Shaping a minibinder against ribosomal protein bS6

The target is bS6, a protein of the bacterial small ribosomal subunit. The site is a face of its β-sheet, bordered by a loop on one side and a helix on the other, and the binder is a three-helix miniprotein of 65 residues. All structures and binding effects described here are computed predictions rather than measurements.

Target sequence: MNCYETLFILKPTLTEEETAKQVELVKASVEQEGGEIAAIDTMGMRKLAYEIDGNARGYYTVIYHKSPAASIDEIERRLRYNEDALKFFTIKYSNKSEIAQFDKSVAACSAPKEEEPKQEATSSEEA

Starting binder: QSFFEIFDEEDQKIIRILLRAVIQKGSPEDYEWLVDYMKTRSGEPEEEVKRAAEKMIAYYKALLQ

Predicted structure:
Amino acid sequence: MNCYETLFILKPTLTEEETAKQVELVKASVEQEGGEIAAIDTMGMRKLAYEIDGNARGYYTVIYHKSPAASIDEIERRLRYNEDALKFFTIKYSNKSEIAQFDKSVAACSAPKEEEPKQEATSSEEA
Amino acid sequence: QSFFEIFDEEDQKIIRILLRAVIQKGSPEDYEWLVDYMKTRSGEPEEEVKRAAEKMIAYYKALLQ
């Protein structure tokens, strides 16, 4: 089991429900290949480095996971063939210093948020 | 380092992911995406962005050893 971080970017034309389903598909891919989800960071709609399939923006999500090394090729293969995924990157955390950083990043994803009572994160018009 | 600080915190997170991807894979496509990502946000000429990216790559390689 190694510590990994997978960034994937979804089409901006997906609805909130479709976006959530796509994130669940990536999560399921990790779990089906023997991995464990450590954290998920939904960073939201952001500009792309350059236009992909006519899109200038995308929905960025990071999954921190602990997975067998052999699982990574299949997880990325599913992303590569996913028509709603515009781009993805997976990085590995290998030594003690990197694993400490991974744990810190995982903890930061669970940082306090006002939205605990409203998990759907509907814009409540509060700043 | 100082070039890195011109980006906001959210962009810094993404740039760190991209830097590590380039270091671990070394694919020209990933490097191009990193450079274009930084160029779009900084507004700097491509030559300056590439120079900064190479410095950051070297810094992260040393840090991760």

Binder helix 1 lies across the sheet, with I14 on target M43, R46 and Y60, L18 on target F89, and R20 on target I91 and Y93. Helix 2 follows the target's K47–Y50 stretch, and helix 3 reaches target N95 and E98. Each step modifies the incumbent, the best design so far.

The first step combines D11G, W33I and L64K, and ranks far worse. In the incumbent, D11 forms a salt bridge with target R46, W33 spans target I9, L48, A49, Y50, K87 and F89, and L64 rests on target E98. The variant cannot be placed reliably. Losing the broad indole is a plausible cause, though it is not isolated.

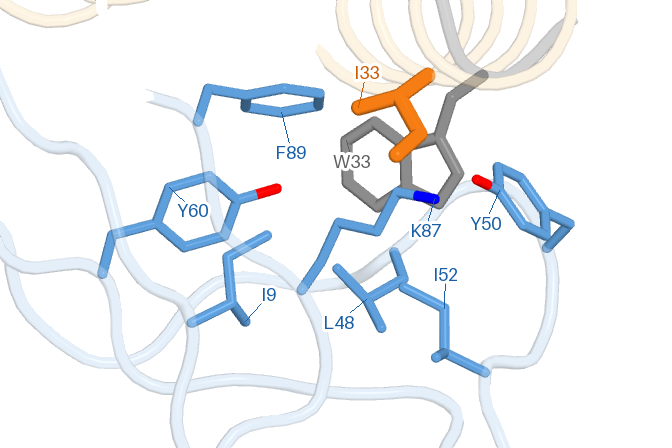
W33I beside target I9, Y50 and F89, with the old side chain gray, the new one orange and target residues blue. Each close-up shows one of several predicted models, with close polar atoms joined by dashes; the text follows the consensus of the predictions, so the two can differ.

K25H, Y37P and L64I together are predicted to be strongly deleterious. They alter a salt-bridge partner of target E76, a ring against target A49 and Y60, and the leucine on target E98. No dependable pose emerges, but proline within helix 2 would be expected to disturb its backbone.

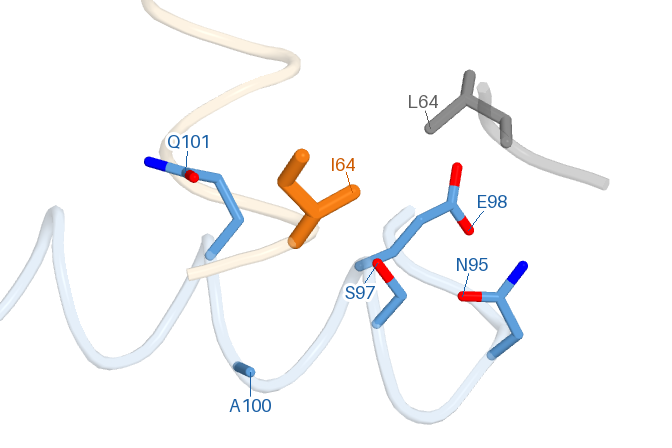
L64I, overlaid on the earlier pose, near target N95, E98 and Q101.

With D36I, Y37V and T40Q, the design underperforms badly in silico. The original residues all engage target A49, D36 and Y37 by packing and T40 by a hydrogen bond to its backbone. The new arrangement is uncertain; β-branched isoleucine and valine may weaken the helix that holds this edge.

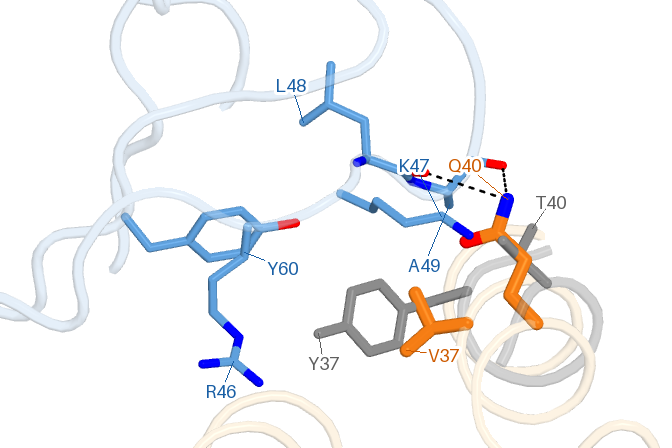
T40Q and Y37V with target K47, A49 and Y60.

The next step, D8E, I14T and R20W, ranks far worse. D8 only grazes target R46, whereas I14 and R20 lie against the sheet. Threonine offers less hydrocarbon to target M43 and Y60, and tryptophan may crowd target I91 and Y93, but without a trustworthy pose both ideas are conjecture.

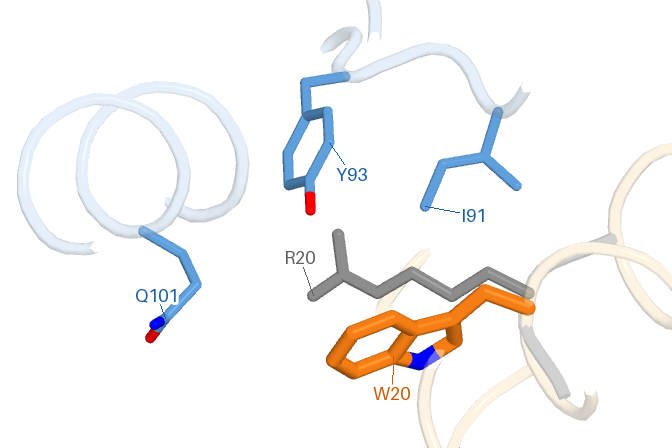
R20W, overlaid on the earlier pose, with target I91, Y93 and Q101.

L18Y, R20L and Q24D are predicted to impair binding severely. The original residues cover the target's F89–Y93 strand, where binder Q24 hydrogen-bonds to the backbone of target K92. Aspartate is shorter and lacks an amide donor, so it probably cannot keep that bond, although the variant's placement is unresolved. The starting design remains the incumbent.

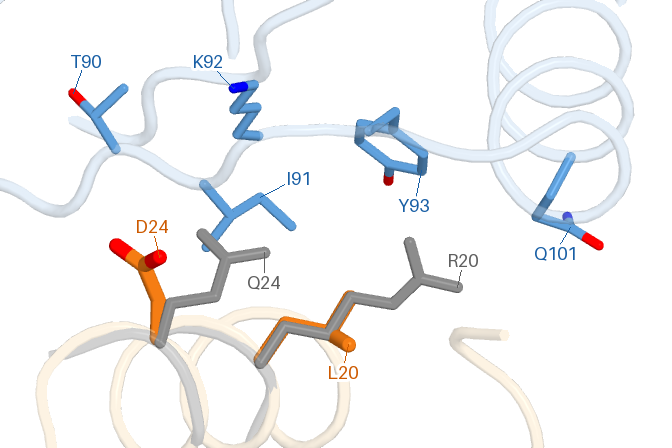
Q24D and R20L, overlaid on the earlier pose, with target I91, K92 and Y93.

Pairing R20I with Y37F ranks far better. Isoleucine keeps arginine's contacts with target I91 and Y93, presumably suiting this nonpolar patch better than a flexible, charged chain. Phenylalanine stays on target Y60, without tyrosine's A49 contact here and with no hydroxyl to accommodate. Binder I17 shifts from target E5 to V62, while binder E10 loses its salt bridge to target R46 and nears target D41. Both substitutions are carried forward and share the credit.

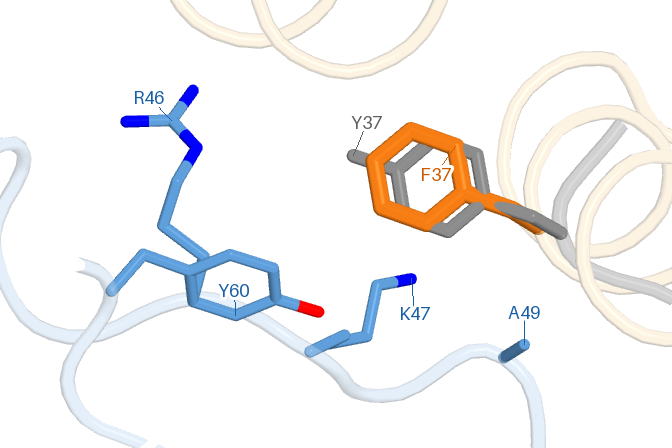
Y37F among target R46, K47, A49 and Y60.

A21N alone is predicted to improve binding. Alanine scarcely reaches target F89 and I91, whereas asparagine settles against F89, apparently filling spare room. Binder R16 gains a hydrogen bond to target Y64, and binder K25 one to the target T90 backbone, though binder D30 withdraws from F89. N21 joins the incumbent.

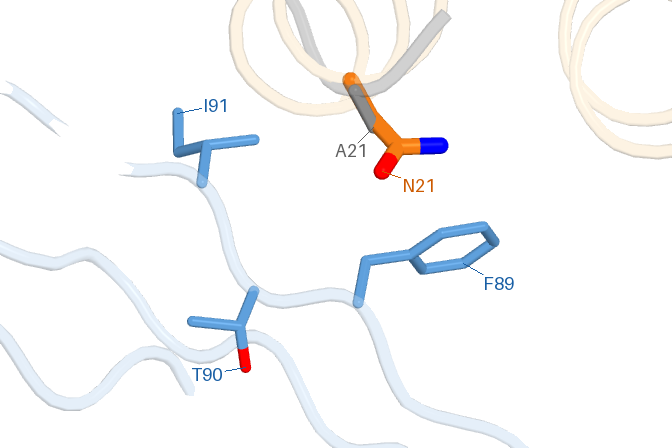
A21N beside target F89, T90 and I91.

I20L with F37Y underperforms by a wide margin in silico. Leucine still meets target I91 and Y93, and tyrosine touches target A49 as well as Y60, so the local contacts do not explain the drop. Further off, binder K25 loses its bond to target T90 and binder L64 leaves target Q101, suggesting a subtly different seating.

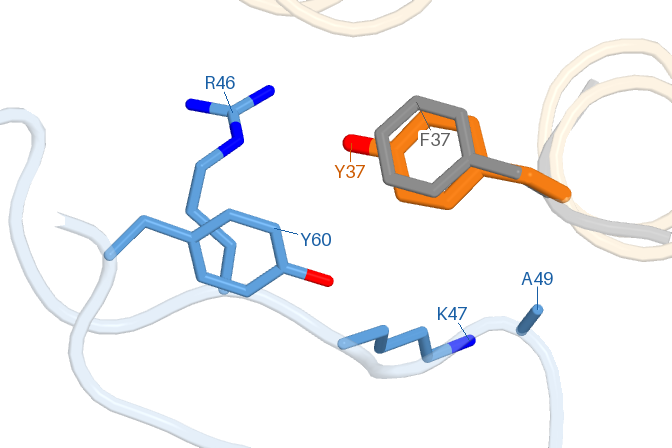
F37Y with target R46, K47, A49 and Y60.

R41N and L64M together rank far worse. Arginine hydrogen-bonds to the backbone of target K47, which the shorter asparagine hardly reaches. Methionine preserves the backbone bond to target N95 and contact with E98 but gives up Q101, and binder Q65 loses its bond to target S97. New contacts from binder T40 to target K47 and A49 evidently do not compensate.

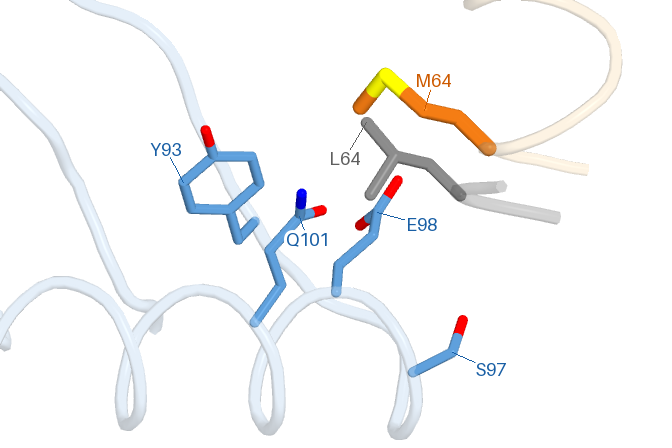
L64M near target Y93, S97, E98 and Q101.

The combination G26K, D36E and R41Q outperforms the incumbent in silico. Glutamine keeps the bond to the target K47 backbone while removing a positive charge near target R46 and K47, which may ease repulsion. E36 lies on target A49 and Y50 as aspartate did, and glutamate generally suits helices better. Position 26 has no lasting target contact either way. Binder T40 gains contact with target K47 and a bond to the A49 backbone. All three are carried forward, their contributions unseparated.

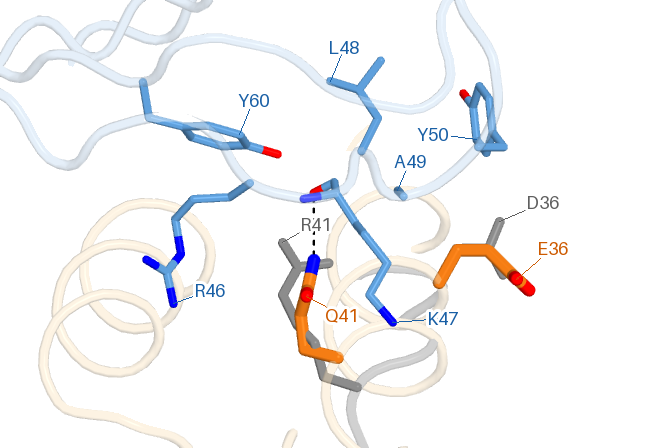
R41Q and D36E along target R46, K47, A49 and Y50.

E10M plus D30Y is predicted to be highly deleterious. Locally this is puzzling: methionine keeps target M43 and R46 while removing a like charge near target D41, and tyrosine reaches target F89 more fully. However, binder N21 and Q24 lose target I91, and binder K25 its bond to target T90. Perhaps the added bulk displaces that end of helix 1.

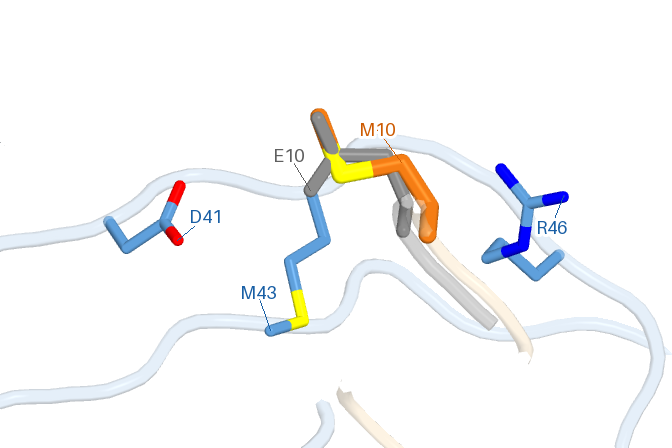
E10M beside target D41, M43 and R46.

On its own, F37L ranks worse. In this incumbent the ring contacts target A49 and Y60, while leucine meets L48 and A49 and lets go of Y60. The isolated substitution suggests that aromatic packing against Y60 is worth more than extra contact with the loop.

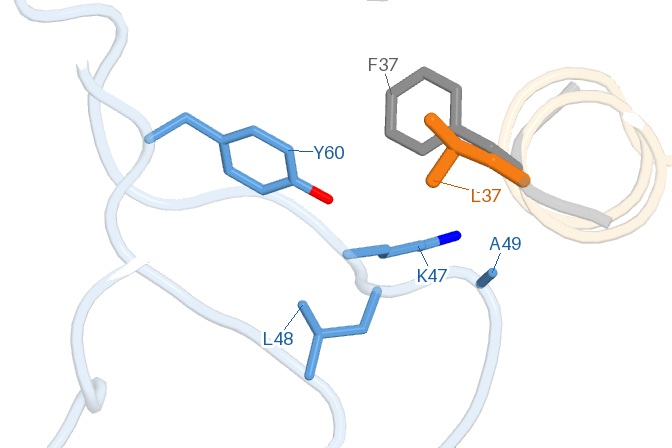
F37L among target K47, L48, A49 and Y60.

L63H is predicted to impair binding. Leucine only brushes target S97 and Q101, and histidine only S97, so the effect is probably indirect. Binder neighbours L64 and Q65 lose target Q101 and S97 respectively, and binder R16 loses its bond to target Y64. Leucine may help position the end of helix 3.

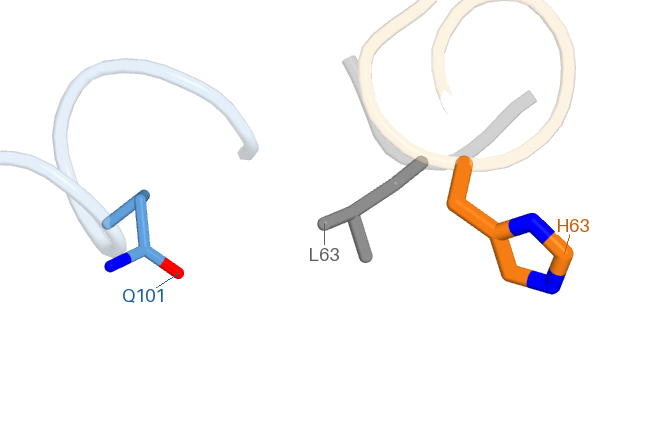
L63H near target Q101.

I20R, N21A and F37Y, each restoring a starting residue, rank far worse. Arginine adds a salt bridge to target E98 and tyrosine retains target A49 and Y60, but alanine falls short of packing on target F89 and I91. Binder R16 also loses its polar links to target E5, Y64 and Y93. A new salt bridge is apparently too little to offset the other changes.

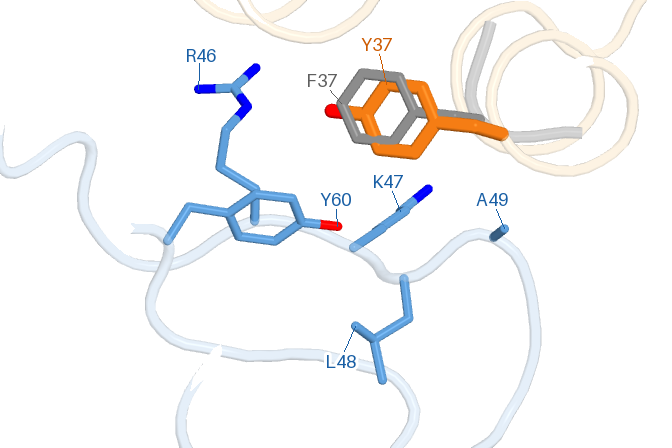
F37Y beside target K47, L48, A49 and Y60.

A step with D8S, L19I and L64M underperforms in silico. Serine forfeits the salt bridge that D8 now makes with target R46, and methionine again misses target Q101. Either loss could matter, as could an internal effect of position 19, which has no persistent target contact.

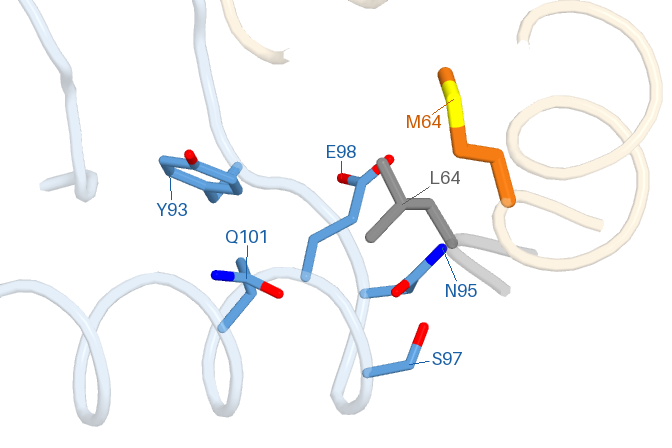
L64M with target N95, S97, E98 and Q101.

Q41E is predicted to be deleterious. An acid might seem suited to target K47, but glutamine's partner is the lysine's backbone, to which glutamate cannot donate a hydrogen bond. That bond disappears, and binder F37 and T40 both lose their hold on target A49. Since arginine and glutamine make the bond and asparagine does not, the position seems to need both reach and a donor.

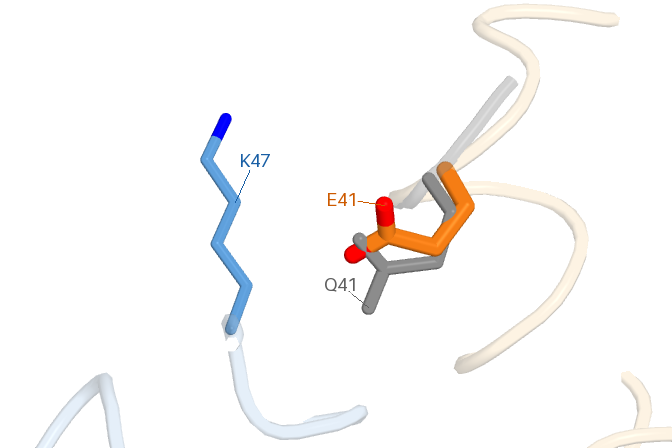
Q41E beside target K47.

The best design carries R20I, A21N, G26K, D36E, Y37F and R41Q. It ranks far better than the start, and its interface is predicted with confidence.

Final binder: QSFFEIFDEEDQKIIRILLINVIQKKSPEDYEWLVEFMKTQSGEPEEEVKRAAEKMIAYYKALLQ

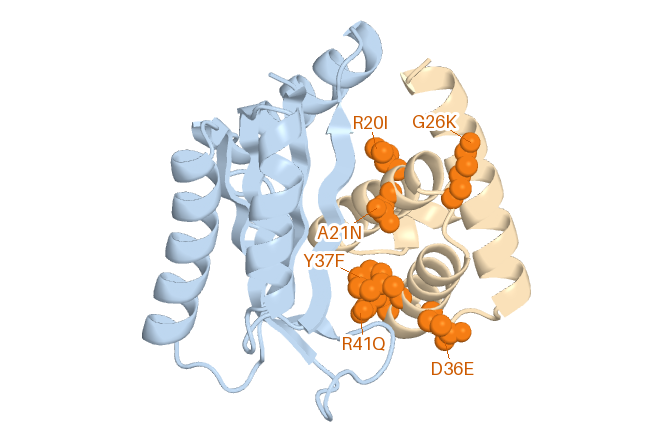
The whole final complex, with the target pale blue, the binder pale orange and side chains that differ from the start as orange spheres.

The predictions favor a binder that covers the sheet with nonpolar side chains: I14 on target M43 and Y60, I17 on target L7, V62 and I91, L18 on target F89, and I20 on target I91 and Y93. N21 fills more of the space by target F89 than alanine does. On helix 2 they favor aromatics, with W33 spanning sheet and loop and F37 against target Y60. The preferences for isoleucine at 20 and for phenylalanine over tyrosine at 37 rest on joint substitutions.

Around this core, the favored design places acidic D8 and D11 at target R46, and basic K13 and R16 at target D41 and E5 respectively. Binder Q24, K25, T40 and Q41 hydrogen-bond to the target backbone, and leucines at 63 and 64 appear to seat helix 3. The predictions argue against leucine at 37, glutamate at 41 and histidine at 63. Less directly, they disfavor shrinking W33 or I14, proline in helix 2, asparagine at 41, methionine at 64 and extra bulk at 30.